# Substitutions in a minibinder against a 4Fe-4S dicluster protein

The target is a 4Fe-4S dicluster domain-containing protein from Coriobacteriia, possibly a single domain of it. Its site combines short helices and loops, offering hydrophobic patches, exposed backbone and scattered charges.

Target sequence: MTVKPQPTASAKEGSSKRRQFGFSFDQNLCTGCRTCEMACKDYHHLGAGVAYRTIHEFAGGNWQQNSDGSWQQDVFAFYVSMSCNHCSNPACLRFCPSDSIAKGEDGFVVVNSDTCVGCQSCMMACPYHAPRFDEAIGKTVKCDGCQARIDQGLGPVCVEACPQRALGFDVYARLSDSPAVTEQVGMMPDPEITQPNYAISPSEFACGPLSEGVRLLNCREV

The binder has 65 residues and meets the site with two helices and their connecting loop.

Starting sequence: GKKLLKKIYQIIMRLLMKIIQKKYFPGYNPKEYNHKNYKIMEKIEKLFQYIKYIYKKIYKKYFDQ

Predicted structure:
């Protein structure tokens, strides 16, 4: 059982400093099993057609035939488990015309369903396509960081469900305190745009020149 | 009443955003993600800031207290 760190009042009584939780993802451990995706849907009671966390499947490389008739291949695949990155400069907040999106004390970016008008501007503005439209209520829904679980000293359901321990959760400063992590792999947006709180341990195929031929295999699912 | 006015305002806002969507995002499919839509939104950011400003004034005047 992995228990996320919980700030305690006894350690920092009277502190008004905001904190920023975030997620980590190790591409070298992820198998694309989608357990994180299913756990999130189950916990949040998400209906058909709505998903907060999705696995993005990427592939590259080719098959080549040797002169002796045998085959060689340099095909590869890697995954990104993508949800809301609870950005430090969230585009969804900036472009919400009804002021229905706020960034809380733990750094989670959440939607106020009472004031949301259902215009879908936040979906269009988010580089990560994290907000989703729930047809049943006519409003935007999205990952809330599993705030209710965090308040009880539990971790986000996607992190706790990952059988490979590829997903992690902590105060973001601890996750990003490494030269071996990046906030951008493959086709992901420039992190300077919204300053995502998502620290990725990349596959060798997800960064640099090898990633130039990479394509998203499941665009209809994400 | 205030509930009716709030509902009417929300409908107007939704219709306005549909017009913006058709003008600036032809062929946008909400079930098909495009990582580059932010660049389009950035071009019309001042319009969104003005809409938000007007919403706050109307909401504060008529729906807050």
């Amino acid at each position: 059982m992995t228990v996320k760190p919980q700030p305690t009042a006894s350690a920092k009584e009277g502190s008004s400093k905001r904190r920023q939780f975030g997620f980590s993802f190790d591409q070298n451990l992820c198998t694309g099993c989608r357990t994180c995706e299913m756990a999130c849907k189950d916990y949040h009671h998400l209906g058909a057609g709505v998903a907060y966390r999705t696995i993005h499947e990427f592939a590259g490389g080719n098959w080549q035939q040797n002169s002796d008739g045998s085959w060689q291949q340099d095909v590869f695949a890697f995954y990104v488990s993508m949800s809301c990155n609870h950005c430090s400069n969230p585009a969804c907040l900036r472009f919400c015309p009804s002021d229905s999106i706020a960034k809380g004390e733990d750094g989670f970016v959440v939607v106020n369903s009472d004031t949301c008008v259902g215009c879908q501007s936040c979906m269009m503005a988010c580089p990560y396509h994290a907000p989703r439209f729930d047809e049943a209520i006519g409003k935007t829904v999205k990952c809330d960081g599993c705030q209710a679980r965090i308040d009880q000293g539990l971790g986000p359901v996607c992190v706790e469900a990952c059988p490979q321990r590829a997903l992690g959760f902590d105060v973001y400063a601890r996750l990003s305190d490494s030269p071996a992590v990046t906030e951008q792999v493959g086709m992901m947006p420039d992190p300077e745009i919204t300053q995502p709180n998502y620290a990725i341990s990349p596959s060798e195929f997800a960064c640099g020149p090898l990633s130039e031929g990479v394509r998203l295999l499941n665009c209809r699912e994400v | 009443g205030k509930k009716l006015l709030k509902k009417i305002y929300q409908i107007i806002m939704r219709l306005l955003m549909k017009i913006i969507q058709k003008k600036y995002f032809p062929g946008y499919n909400p079930k098909e993600y495009n990582h580059k839509n932010y660049k389009i939104m950035e071009k019309i950011e001042k319009l969104f800031q003005y809409i938000k400003y007007i919403y706050k004034k109307i909401y504060k005047k008529y729906f807050d207290q």

All structures and outcomes here are computed, and none is measured. Each step modifies the working design, meaning the best so far, and is compared with it. Substitutions carry forward only when they improve on it.

1. Binder F25 and M41 touch target M124, while binder M41, E45 and F48 surround target F95, and E45 pairs with target R94. Is F25M+M41Q+E45Y+F48W predicted to be favourable or unfavourable for binding?

Prediction: Strongly unfavourable. No reliable binding pose emerges. Losing a salt bridge while reshaping the hydrophobic face may be responsible, but no single substitution can be blamed.

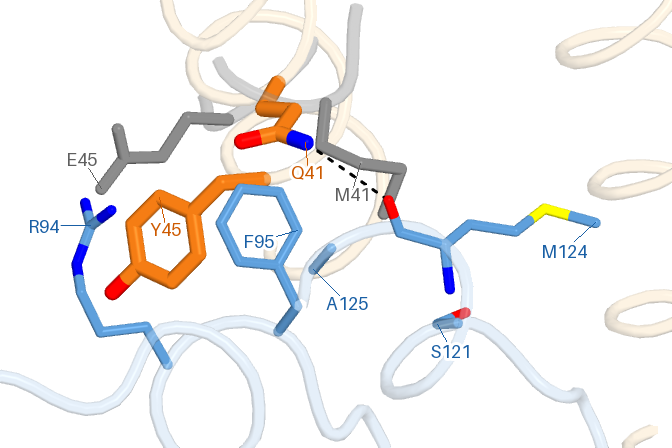
M41Q and E45Y beside target R94, F95 and M124, with old side chains gray, new ones orange and target residues blue. Only one of the repeated predictions is pictured each time, with dashes for its possible hydrogen bonds; the discussion ignores those that don't recur across predictions.

2. Binder R14 hydrogen-bonds to the target's V117 backbone, binder F25 and Y28 touch target M124, and binder K56 pairs with target D99. Following R14M+F25L+Y28R+K56R, how does modelled binding compare?

Prediction: It binds worse than the working design. L25 and R56 keep their partners, M14 meets target C119, and R28 only grazes target H129. The binder shifts, and its M17 and Q21 lose target C119, which may explain the decline.

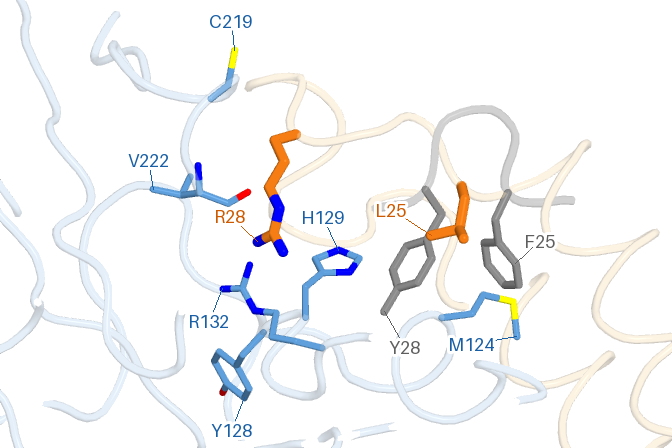
Y28R and F25L near target M124 and H129, with the old binder overlaid on the new pose.

3. In the binder's first helix, M17 rests against target P97 and C119; in its second, Y55 touches target S98. Is M17W+Y55N expected to enhance or reduce affinity?

Prediction: Expected to do neither. W17 hydrogen-bonds to the target's C119 backbone and touches its S121, while N55 has no lasting contact. Gain and loss may cancel.

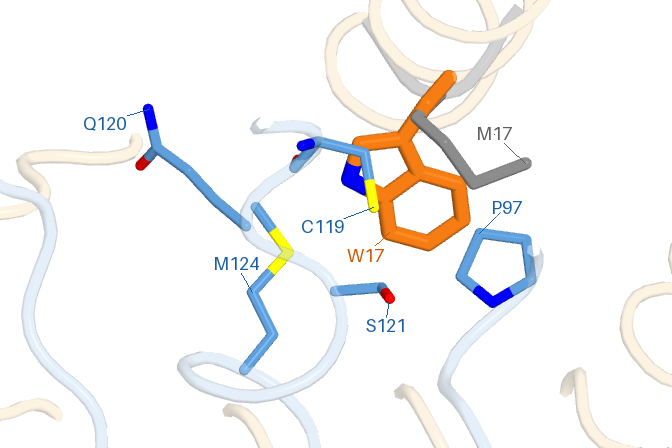
M17W beside target P97, C119 and S121.

4. Binder K52, in the second helix, forms a salt bridge with target D99 and hydrogen-bonds to the target's L93 backbone. Is K52E predicted to be favourable or unfavourable?

Prediction: Unfavourable. E52 touches target P97 but loses both polar interactions. Its negative charge lies near target D99, probably replacing attraction with repulsion.

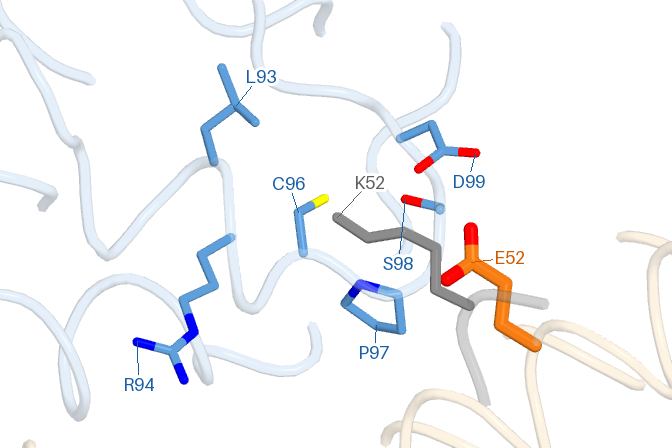
K52E beside target L93, P97 and D99.

5. Binder K52 therefore still links target L93 and D99. Following K52R, how does modelled binding compare?

Prediction: It binds better, and K52R is kept. Arginine preserves both interactions and adds contact with target P97, while the binder's loop gains target C219 and R220. The longer cation may span this spot more easily in this design.

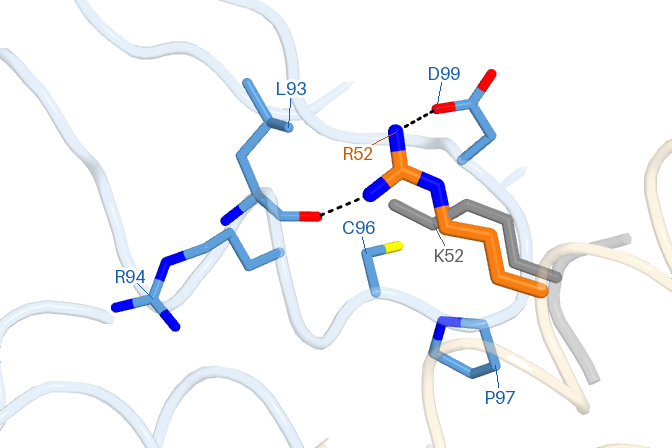
K52R beside target L93, P97 and D99.

6. Binder Q10, F25 and H35 touch target V117, M124 and M187 respectively; binder N29 has no regular partner. Is Q10E+F25L+N29K+H35Q expected to enhance or reduce affinity?

Prediction: Expected to enhance it, so all four are kept. E10 and L25 retain their partners, K29 stays free, and Q35 meets target P189. The pose shifts, bringing binder Y33 against target H56, M187 and M188 at the cost of other loop contacts. This reseating may help, though no substitution is isolated.

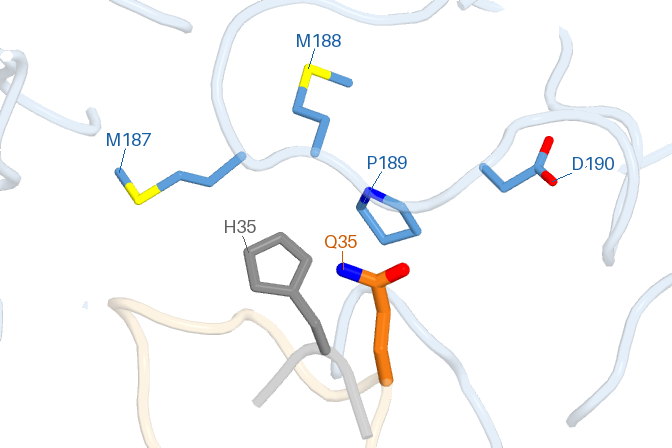
H35Q near target M187 and P189, with the old binder overlaid on the new pose.

7. In the binder's loop, N34 hydrogen-bonds to the backbone of target M123, M124 and C126, and its own backbone bonds to target P127. Is N34Q predicted to be favourable or unfavourable?

Prediction: Strongly unfavourable. Q34 keeps the bond to target P127 but trades the others for one to target H129. Glutamine's extra methylene probably carries the amide beyond a snug niche.

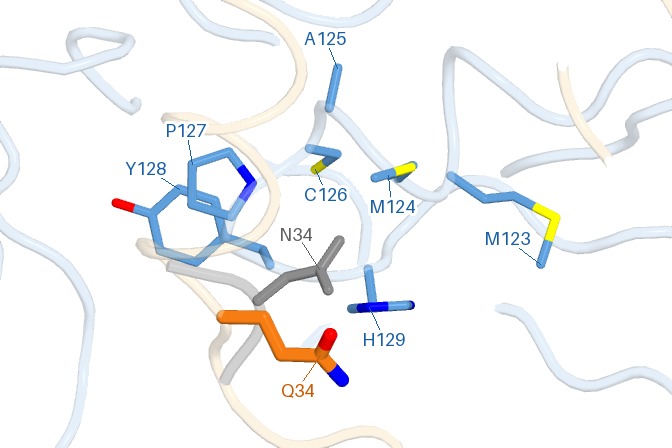
N34Q beside target M123, M124, C126, P127 and H129.

8. Binder Y38, in the second helix, nestles among target A91, R94, P127 and I193, hydrogen-bonding to that arginine. Following Y38T, how does modelled binding compare?

Prediction: It binds far worse, and the binder cannot be placed with confidence. Threonine is probably too short to fill the space occupied by the aromatic ring.

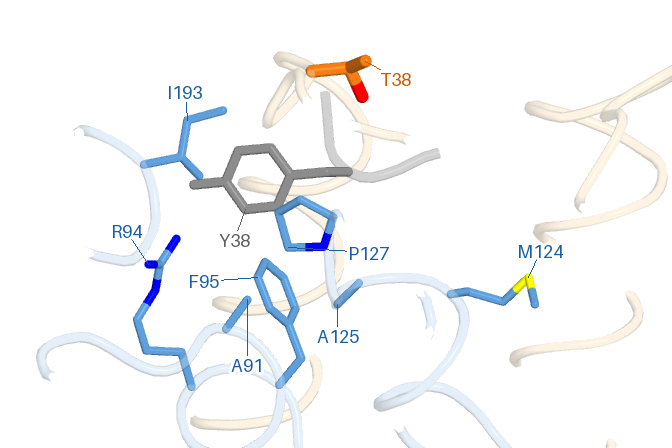
Y38T near target A91, R94, P127 and I193, with the variant overlaid on the earlier pose.

9. Late in the binder's second helix, Y55 touches target S98 and D99, and K56 pairs with that aspartate. Is Y55H+K56R expected to enhance or reduce affinity?

Prediction: Expected to enhance it, and both are kept. H55 hydrogen-bonds to the target's S98 backbone, R56 maintains the salt bridge, and binder E10 gains one with target K139. Better polar pairing may explain the gain, which cannot be assigned to either substitution alone.

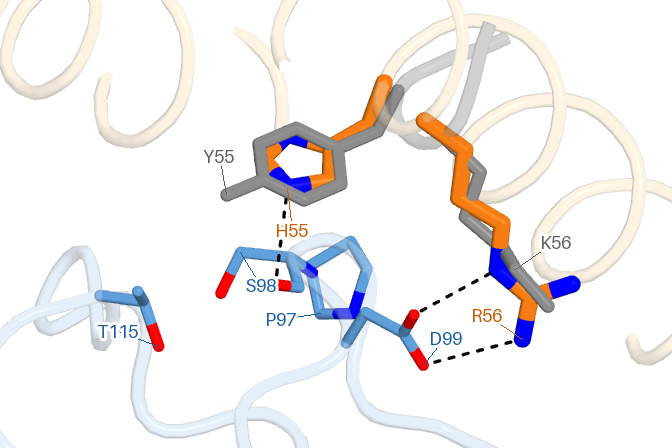
Y55H and K56R beside target S98 and D99.

10. Binder E45, midway along the second helix, pairs with target R94 and leans on target F95. Is E45I predicted to be favourable or unfavourable?

Prediction: Neither; it looks neutral, so E45 stays. I45 lies against both target residues, and binder E42 takes over the salt bridge, plausibly compensating.

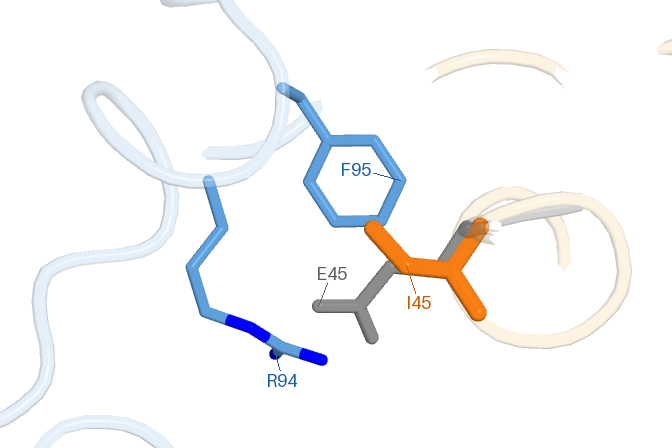
E45I beside target R94 and F95.

11. Binder R52 now hydrogen-bonds to the backbone of target R94 and C96 and touches target D99. Following R52K, how does modelled binding compare?

Prediction: It binds comparably, and R52 stays. Lysine bonds to the target's L93 backbone and still touches its D99, while binder Q49 picks up the target's R94 backbone. Arginine's earlier advantage seems to depend on the surrounding design.

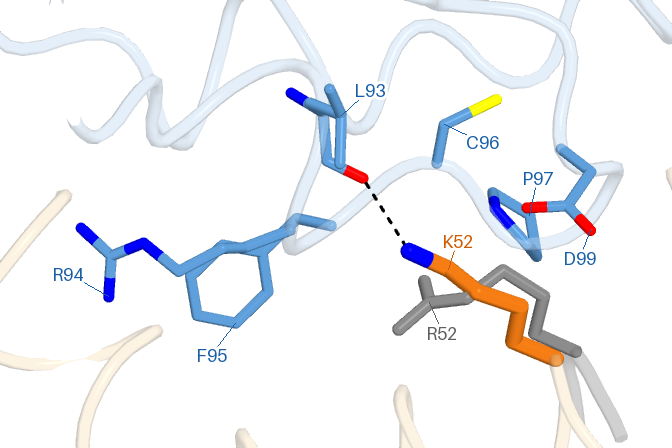
R52K beside target L93, R94, C96 and D99.

12. In the binder's loop, K31 grazes target H129, while N34 sits against target P127, bonded backbone to backbone. Is K31F+N34Q expected to enhance or reduce affinity?

Prediction: Expected to reduce it. F31 merely brushes target L216, C219 and V222, Q34 keeps only the backbone bond, and binder E32 loses target H56 and V222. Step 7 makes glutamine a likely contributor, without clearing phenylalanine.

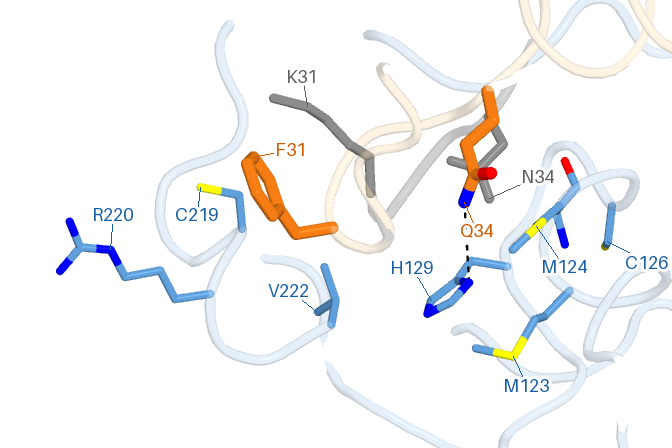
N34Q and K31F near target M124, H129, C219 and V222.

13. Binder Y33 hydrogen-bonds from the loop to target H56 and touches target F58, Y128 and M187 through P189. Is Y33D predicted to be favourable or unfavourable?

Prediction: Neither; it looks neutral, and Y33 stays. D33 makes no persistent contact, and binder L25, P30 and E32 each lose a partner. The contacts do not explain this tolerance.

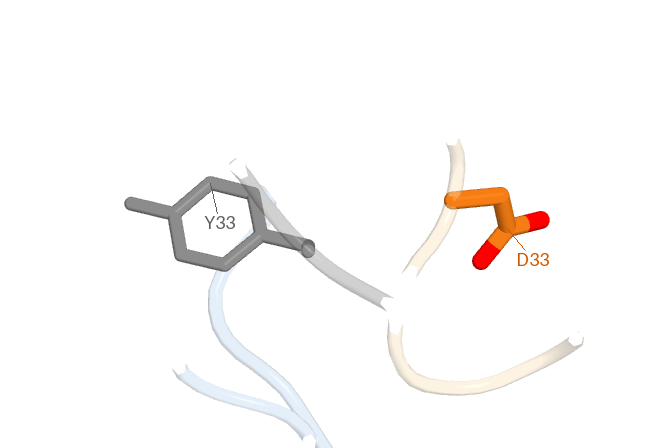
Y33D, with the old binder overlaid on the new pose and no target residue close enough to draw.

14. Binder K6, in the first helix, and K31, in the loop, lightly touch target D114 and H129 respectively. Following K6L+K31F, how does modelled binding compare?

Prediction: It binds worse. L6 has no stable partner, while F31 settles among target H56, M82 and M187 through P189. The pose shifts, separating binder E10 from target K139 and binder M17 from target P97. Disturbing the first helix may outweigh the new packing.

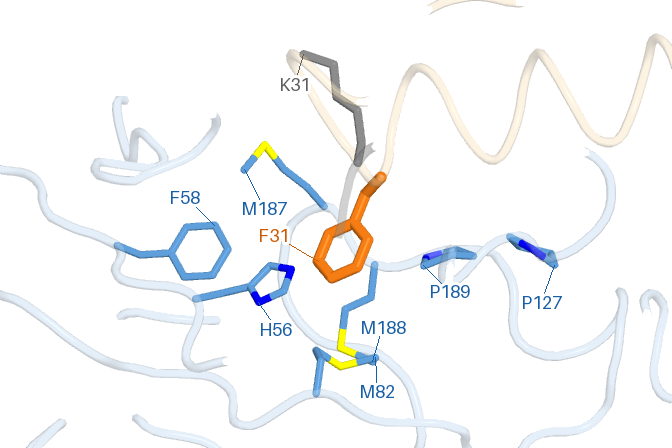
K31F near target H56, M82 and M187, with the old binder overlaid on the new pose.

15. Binder Q21, in the first helix, hydrogen-bonds to target S121 and the target's C119 backbone; binder F48 touches target F95 and S121. Is Q21K+F48I expected to enhance or reduce affinity?

Prediction: Expected to reduce it. K21 touches only target M124, and I48 only target F95. The lost amide hydrogen bonds, the smaller hydrophobic side chain, or both may be responsible.

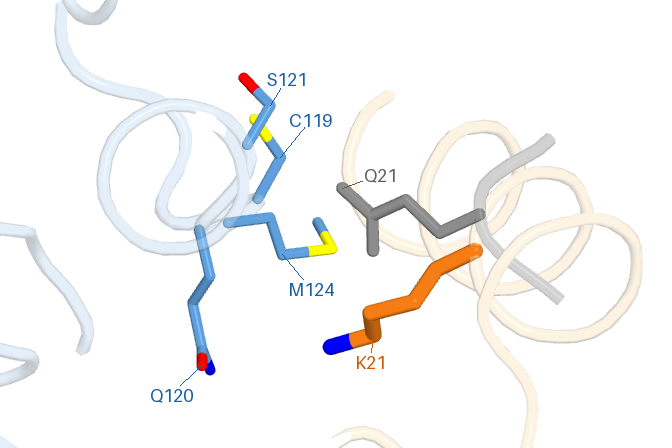
Q21K beside target C119, S121 and M124.

16. Binder P30 rests on target H129 from the loop, and binder M41 on target F95 and A125 from the second helix. Is P30K+M41F predicted to be favourable or unfavourable?

Prediction: Neither; it looks neutral and is not kept. F41 adds target S121 and M124, while K30 retains target H129 but approaches the target's positive R132. Repulsion and reduced packing by binder Y38 may offset the added contact.

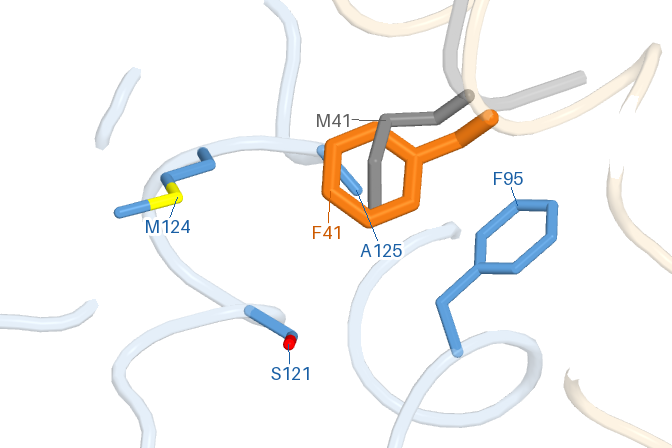
M41F beside target F95, S121, M124 and A125.

17. Binder Q21 and F48 both meet target S121, binder K31 grazes target H129, and binder E32 touches target H56, L216 and V222. Following Q21S+K31L+E32D+F48L, how does modelled binding compare?

Prediction: It binds worse. L31 takes over E32's partners, S21 and D32 hardly reach the target, and L48 retains only target F95. As in step 15, losses at binder positions 21 and 48 are plausible causes, but remain unseparated.

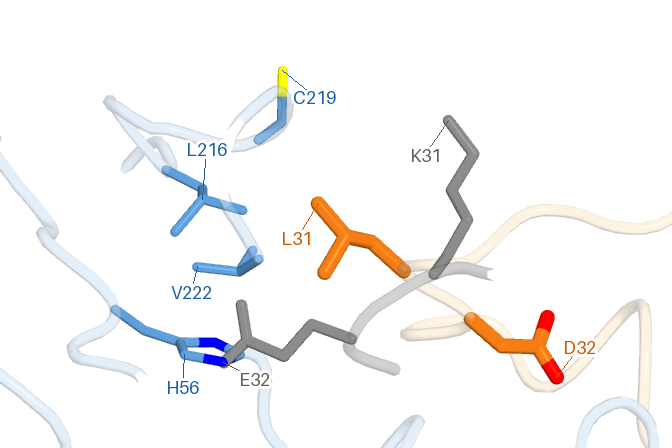
E32D and K31L near target H56, L216 and V222, with the old binder overlaid on the new pose.

18. In the binder's loop, Y28 touches target M124 and N34 bonds to the target's P127 backbone. Is Y28P+N34I expected to enhance or reduce affinity?

Prediction: Expected to reduce it. P28 has no lasting contact, and I34 touches target H129 without the backbone bond. Proline and branched isoleucine both restrict the backbone, so either may distort the loop.

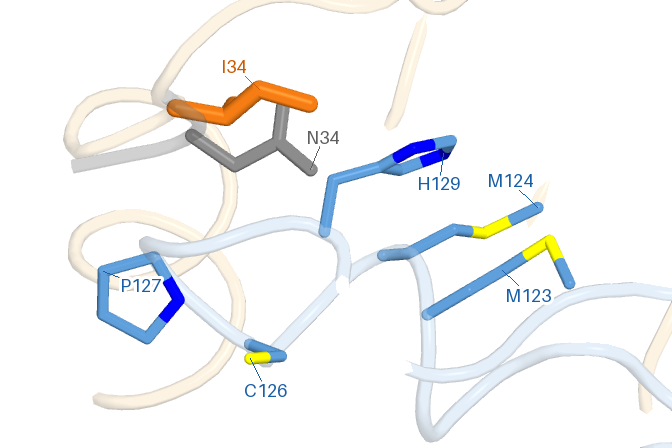
N34I beside target M124, P127 and H129.

The best design overall comes from step 9 and carries Q10E+F25L+N29K+H35Q+K52R+Y55H+K56R. It is predicted to bind far better than the start, with a confidently modelled interface.

Final sequence: GKKLLKKIYEIIMRLLMKIIQKKYLPGYKPKEYNQKNYKIMEKIEKLFQYIRYIHRKIYKKYFDQ

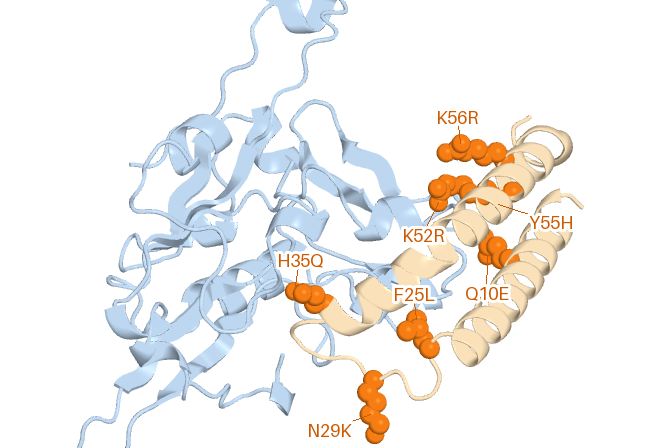
The final complex, with the target pale blue, the binder pale orange and side chains that differ from the start as orange spheres.

The predictions most clearly favour a large aromatic at binder position 38, where tyrosine lies between target R94 and P127, and a compact asparagine at binder position 34, against the target's backbone. They also favour positive charge at binder position 52, near target D99, accompanied by binder H55 and R56. Combined substitutions suggest keeping binder Q21 for hydrogen bonds to target C119 and S121, binder F48 on target F95, and hydrophobic cover from binder L25 and Y28 over target M124.

The predictions argue against shrinking binder Y38, lengthening binder N34, placing an acid beside target D99, or gaining loop contacts while displacing the first helix. Binder positions 33 and 45 tolerate the replacements tried, so a residue with convincing modelled contacts is not necessarily essential.